The target is a profilin from Caenogastropoda, a group of snails; profilins are small actin-binding proteins. The site spans strands, their neighbouring loops and a helix, and the binder is a 118-residue nanobody.

Target sequence: MLELMTWSEIVDNLRTEGNLSMAAIFDLDGEKMAATQGITISKSEVQSLLNSLQIPCTNIYSLYIGGSTVKCMRLDDRTLIGRAPNEVFVAHRSNDVLICAYTPIGNDSSCLGSVKTFALKLNMQAIPGAVATPSLI

Starting nanobody: QVQLVESGGGLVQAGGSLRLSCAASRSTYPIKLMGWYRQAPGKQRELVADIDIGGSTDYADSVKGRFTIARDNAKNTAYLQMNSLKPEDTAVYYCNAWLLSPDAVSLWGQGTQVTVSS

This is the structural model for those sequences.
């Protein structure tokens, strides 16, 4: 029997498998599809993240994300890495969603790797039920 | 491959001073941000200070007015001047650097111990 996963279960799996502090998935309009506990990223902040990814910039810049100023560096047209005082932030745009993650300082490379690997799985749609709509609530 | 080497740690009495250095090896990519983090036993690694390639600095509240970060872009080296040291500053201090490389965005040094005795 095939089990369907809700978006909440998908995001919980991302957090656990990636050893992340928090994780969230947003659509490309900025609406939250699912998030682990503690995420406070607003719709307008998601839109700022998506907009910053479209602007080629090699400088360090700041965004206000989830109640904190986050120092950001754009890595490519889909990926940025951020630094709040005590945590690493990663945002990665797949074909259909923006994936956001936090981890403690020092886990920078593993966080980036986990988010990119997860985005590849979503883009391939290799997980039956992984594309369940948010209306399953 | 870029490497970060910290130096300048050690044992010092409270009220004393130390200067940490972090030298990056040659890099084909600009080092956009350099900084110092510290980790005491049983605690999470926390920001102490950072400085970007343009010289803009940021400091943890606990070190403002006592610590100064500076950067020599020609040498790819960051310096942390630590004055008025307190026992609470005892930790391993790690250098961190951000660079625009496809696979080596965030690099960490091996850490240098700073111990402040009363």
């Amino acid at each position: 029997m095939l089990e369907l996963m809700t978006w909440s279960e998908i995001v919980d799996n991302l957090r656990t498998e990636g050893n992340l502090s928090m994780a969230a998935i947003f659509d490309l309009d900025g609406e939250k599809m699912a998030a682990t506990q503690g995420i406070t990223i607003s719709k307008s902040e998601v839109q700022s993240l998506l907009n910053s990814l479209q602007i080629p910039c090699t400088n360090i810049y700041s965004l206000y994300i989830g109640g904190s100023t986050v120092k950001c560096m754009r890595l490519d047209d889909r990926t940025l890495i951020g630094r709040a005082p005590n945590e690493v932030f990663v945002a990665h745009r797949s074909n259909d969603v923006l994936i956001c993650a936090y981890t403690p300082i020092g886990n920078d490379s593993s966080c980036l790797g986990s988010v990119k690997t997860f985005a590849l799985k979503l883009n391939m749609q290799a997980i039956p039920g992984a594309v369940a709509t948010p209306s399953l609530i | 491959q870029v490497q970060l080497v910290e130096s300048g740690g050690g044992l010092v009495q409270a009220g004393g001073s130390l200067r940490l250095s972090c030298a990056a090896s040659r890099s084909t990519y600009p080092i956009k941000l350099m900084g110092w983090y510290r980790q005491a036993p049983g605690k999470q690694r926390e920001l102490v200070a950072d400085i970007d390639i343009g010289g803009s600095t940021d400091y943890a509240d606990s070190v403002k007015g006592r610590f100064t970060i500076a950067r020599d872009n020609a040498k790819n080296t960051a310096y942390l001047q630590m004055n008025s040291l307190k026992p609470e500053d005892t930790a391993v201090y790690y250098c961190n650097a951000w660079l625009l490389s496809p696979d080596a965005v965030s690099l960490w040094g091996q850490g240098t111990q700073v111990t402040v005795s009363s």

The target's strands present K71, M73, L75, I81 and R83, its loops T58, I60 and I105, and its helix D108 and L112. Nanobody numbering is sequential rather than by an antibody scheme. However plausible they look, all structures and binding effects here are computed, not measured.

## Candidate 1

With L33F/D50Q/D58V in place, predicted binding is far weaker than for the starting design. Originally, binder L33 in CDR1 rests against target I60, while D50 and D58 in CDR2 form salt bridges with target K71. The variant yields no reliable pose, so lost charge and added bulk are both suspects.

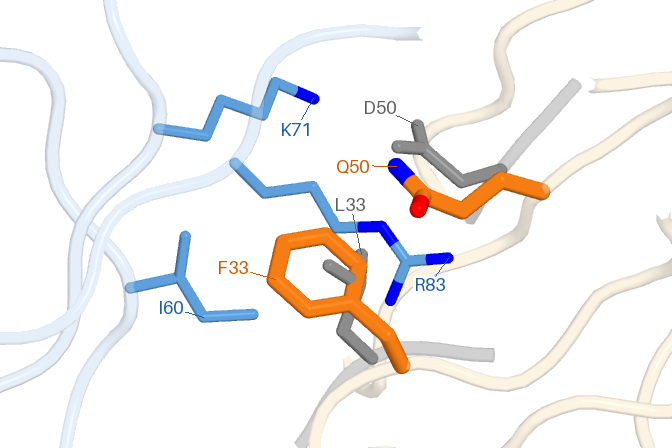
L33F and D50Q near target I60, K71 and R83, with old side chains gray, new ones orange and target residues blue. In every panel, a dashed line is a polar contact in that particular model; the text follows the consensus of the predictions, so the two can differ.

## Candidate 2

The K32N swap is predicted to enhance binding. In CDR1, asparagine keeps lysine's hydrogen bond to the target's T58 backbone and its contact with I60 and M73. Elsewhere, binder L33, L100 and V105 gain contact with target K71, L75 and L112, respectively, so the benefit may come from reseating the nanobody. This becomes the working design.

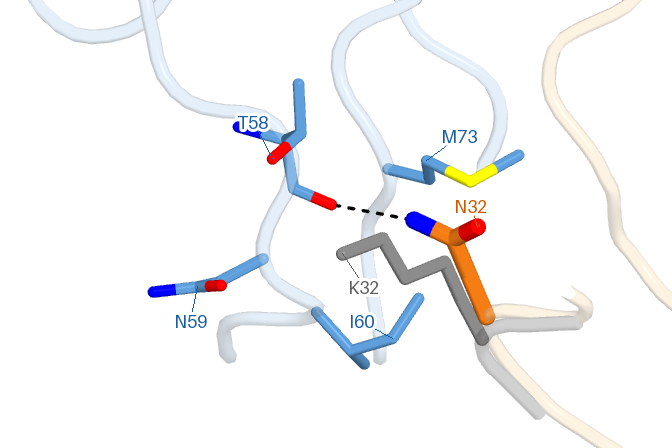
K32N beside target T58, N59, I60 and M73.

## Candidate 3

For N32L, the computed verdict is an impaired binder. Leucine touches target N59, I60 and M73, but its side chain cannot hydrogen-bond. The bond to T58 disappears, as does binder L100's contact with target L75, and either loss could matter. N32 stays.

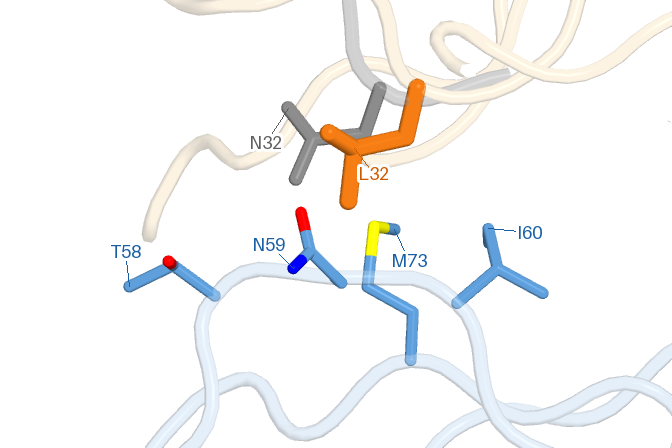
N32L with target T58, N59, I60 and M73.

## Candidate 4

CDR3 is changed by L100Q/A104G/S106V, and predicted binding improves. Binder Q100 gives up leucine's contacts with target M73 and L75 but hydrogen-bonds to the R74 backbone. G104 skims L75, where alanine made no lasting contact. V106 trades serine's hydrogen bond to target D108 for nonpolar contact with I81, while framework W108 gains a bond to D108. No swap can be singled out here, and all three enter the working design.

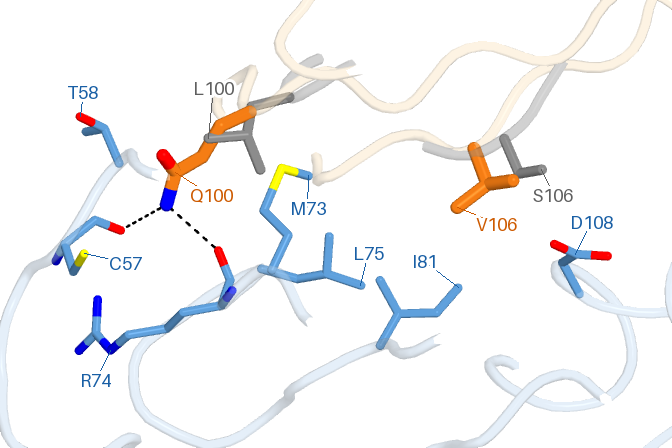
L100Q and S106V among target C57, T58, M73, R74, L75, I81 and D108.

## Candidate 5

With W98F, modelled binding is far weaker than for the working design. This CDR3 tryptophan lies across target I60, K71, C72, M73, I81, G82 and R83. The smaller phenylalanine loses K71, C72 and I81, and binder Q100 loses its backbone bond. The patch appears to need the full breadth of the indole ring, so W98 stays.

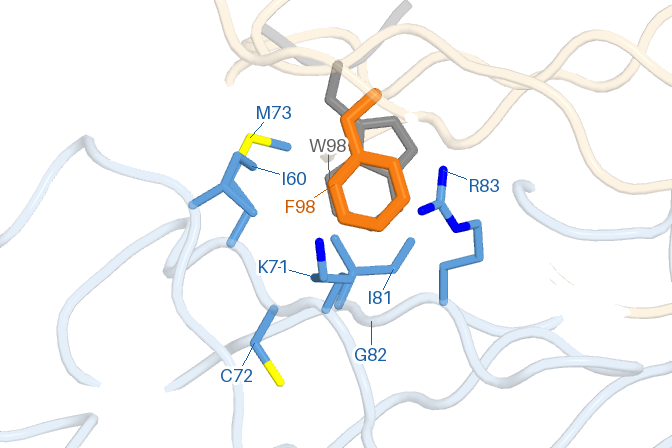
W98F over target I60, K71, C72, M73, I81, G82 and R83.

## Candidate 6

N96Y is predicted to reduce binding sharply. At the base of CDR3, asparagine only grazes target D108. Tyrosine reaches target R83, but binder W108 loses its hydrogen bond and packing with D108. The ring probably disturbs its neighbours, and the swap is dropped.

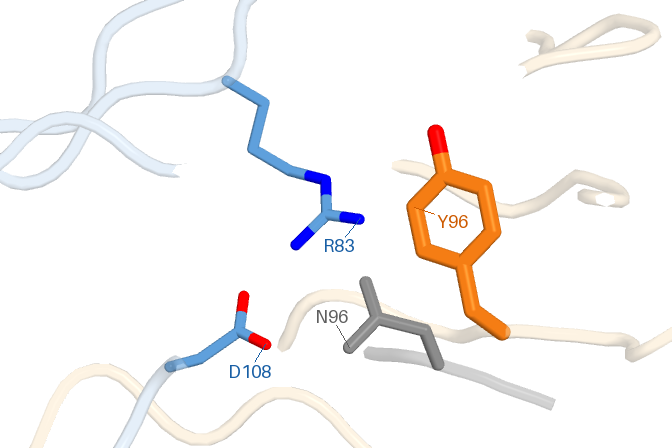
N96Y near target R83 and D108.

## Candidate 7

The predicted verdict on L33H is a badly impaired binder. Leucine sits against target I60 and K71, whereas histidine gives no dependable pose. A polar ring plausibly suits this spot less well than an aliphatic side chain. L33 is retained.

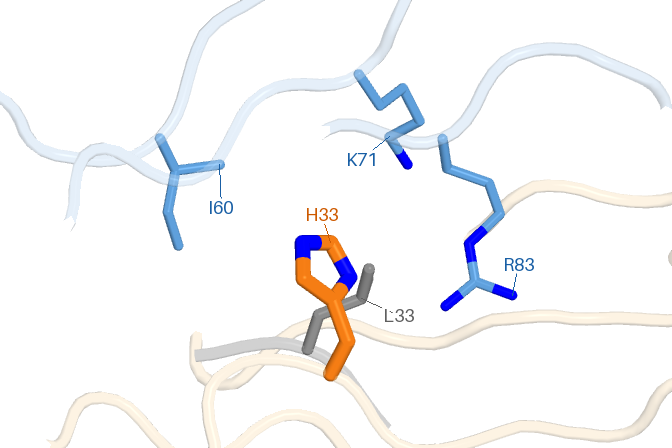
L33H near target I60, K71 and R83.

## Candidate 8

Changing the binder by D58Q brings a large predicted loss of binding. In the working design, this aspartate forms salt bridges with target K71 and R83. Neutral glutamine hardly reaches either, which suggests that the negative charge matters. D58 stays.

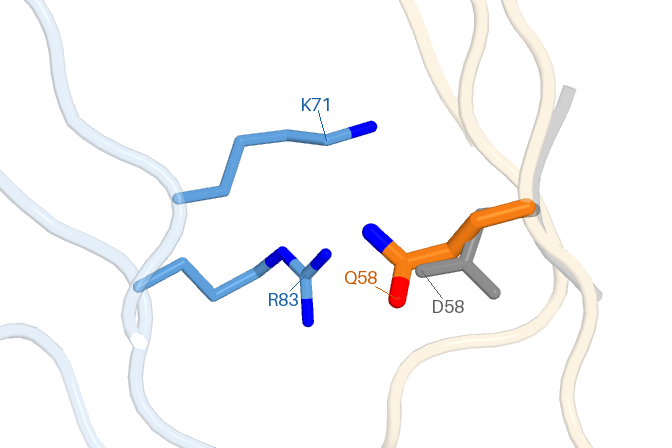
D58Q facing target K71 and R83.

## Candidate 9

With N96K, binding is expected to be weaker than for the working design. Lysine turns a marginal contact with target D108 into a salt bridge, but binder W108 loses its bond to D108 and framework Y37 loses packing against target R83. As with tyrosine, a larger residue seems to cost more than it adds. N96 stays.

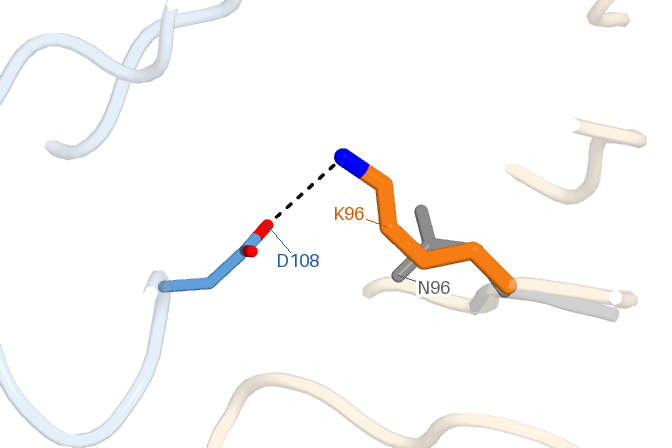
N96K beside target D108.

## Candidate 10

The reversion N32K leaves predicted binding about the same. Both residues hydrogen-bond to the target's T58 backbone and touch I60 and M73. Asparagine's earlier advantage is absent with the altered CDR3, and the contacts do not show why. N32 remains.

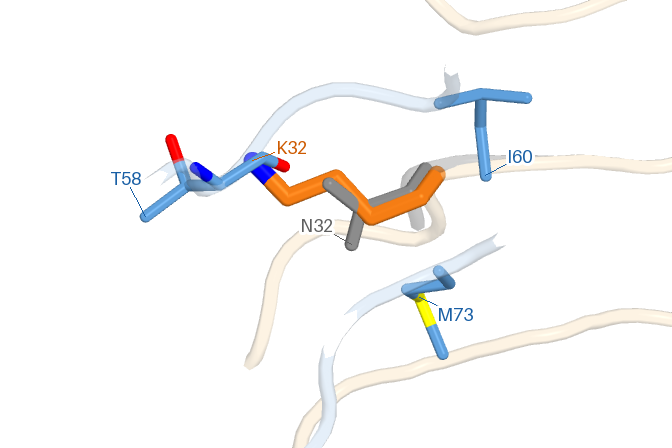
N32K with target T58, I60 and M73.

## Candidate 11

For L33F/D52E/V106R, the computed verdict is a much poorer binder. Beforehand, binder L33 meets target I60 and K71, D52 in CDR2 brushes I60, and V106 lies against I81 and D108. No credible pose emerges afterwards. Either the aromatic ring or the long, charged arginine might fit poorly, but the cause is unresolved. All three swaps are dropped.

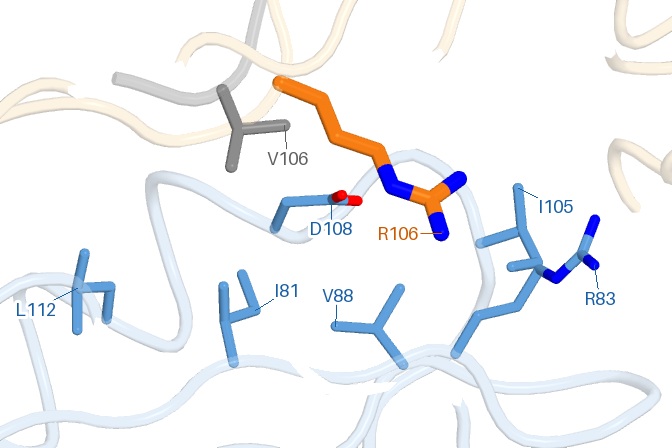
V106R amid target I81, R83, V88, I105, D108 and L112.

## Candidate 12

CDR3 is changed by L99P, and predicted binding falls steeply. Both residues have only fleeting contact with target M73, yet binder W98 loses target C72, L47 loses R83 and W108 loses packing against D108. Proline restricts the backbone and lacks an amide hydrogen, so it may distort the loop. L99 stays.

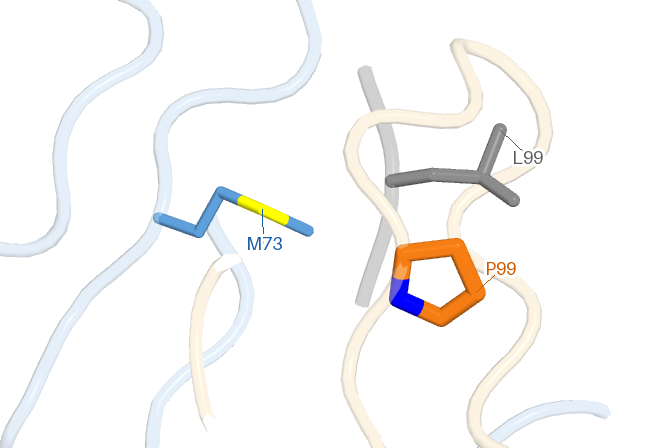
L99P near target M73.

## Candidate 13

With N32S, modelled binding is weaker than for the working design. Serine still touches target I60 but loses M73 and the hydrogen bond to T58. It is polar but probably too short, so N32 is kept.

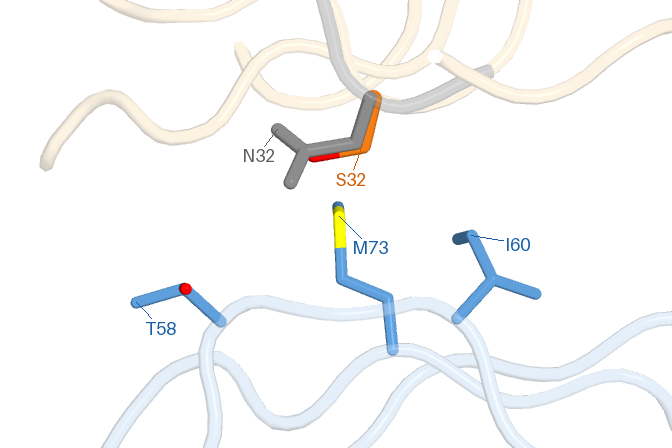
N32S beside target T58, I60 and M73.

## Candidate 14

The reversion Q100L has essentially no predicted effect on binding. Leucine replaces glutamine's bond to the target's R74 backbone with contact to L75, and both touch T58. Candidate 4's gain therefore probably owes more to A104G, S106V or both. Q100 remains.

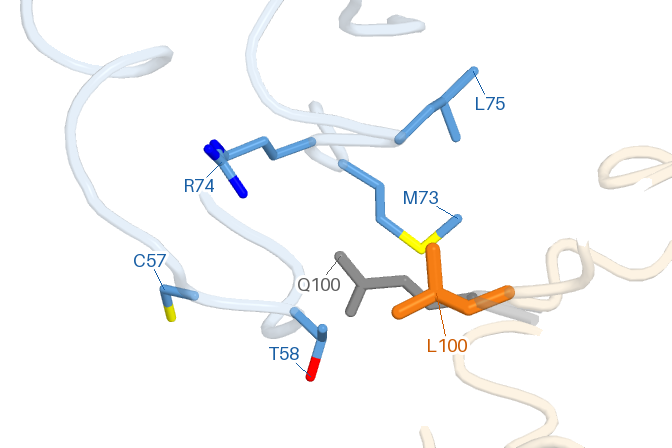
Q100L among target C57, T58, M73, R74 and L75.

## Candidate 15

For S101G, the predicted verdict is an improved binder. This CDR3 serine has no persistent target contact, while glycine forms a main-chain hydrogen bond with the backbone of target L75. Its flexibility may let the loop settle against the strand. Binder V106 also reaches target L112, although N32 loses its bond to T58. G101 joins the working design.

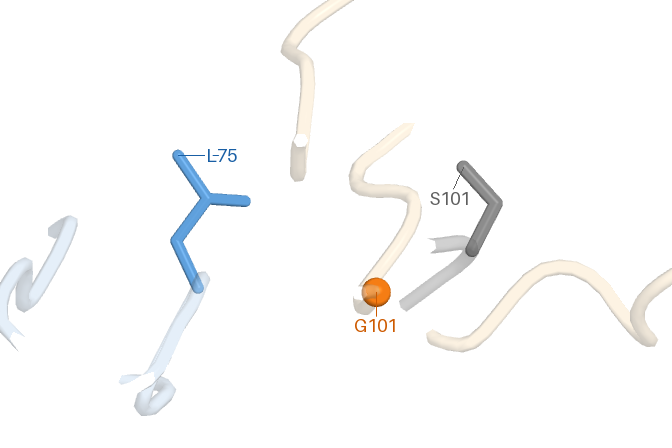
S101G next to target L75.

## Candidate 16

The binder is changed by N32P/D52E/D58S, with no net effect on predicted binding. P32 touches target I60 as well as M73. E52, whose shorter predecessor just brushed I60, now rests against it and forms a salt bridge with target K71. S58 keeps only a hydrogen bond to K71 in place of aspartate's bridges to K71 and R83, and binder D103 comes close to the like-charged target D76. The new bridge may offset those lost. The working design is unchanged.

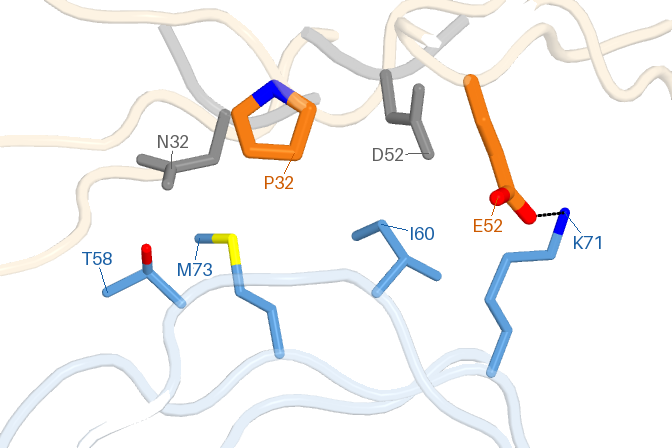
N32P and D52E near target T58, I60, K71 and M73.

## The resulting design

The best design is candidate 15, carrying K32N/L100Q/S101G/A104G/S106V. Its interface is modelled with confidence, and it is predicted to bind far better than the start.

Final sequence: QVQLVESGGGLVQAGGSLRLSCAASRSTYPINLMGWYRQAPGKQRELVADIDIGGSTDYADSVKGRFTIARDNAKNTAYLQMNSLKPEDTAVYYCNAWLQGPDGVVLWGQGTQVTVSS

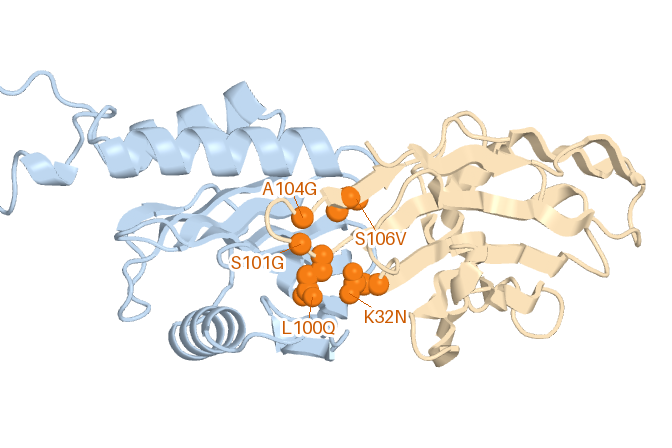
The final complex, with the target pale blue, the binder pale orange and side chains that differ from the start as orange spheres.

## What this target wants

The predictions favor tryptophan at binder position 98, covering the target surface around I60, M73 and I81, and acidic CDR2 residues facing target K71 and R83. D50 and D58 supply that charge, though E52 may partly substitute for D58. Framework Y37 and L47 lie against target R83, while R45 and W108 meet I105 and G106.

In CDR3, the models favor glycine at 101 for backbone pairing with target L75, and the G104/V106 combination, with valine against I81 and L112. Position 100 accepts glutamine or leucine. In CDR1, leucine suits 33, and asparagine or lysine suits 32 better than leucine or serine.

The predictions argue against shrinking W98, enlarging N96, placing proline at 99 or histidine at 33, and removing D58's charge without compensation. Phenylalanine at 33 is also suspect, though it appears only alongside other swaps.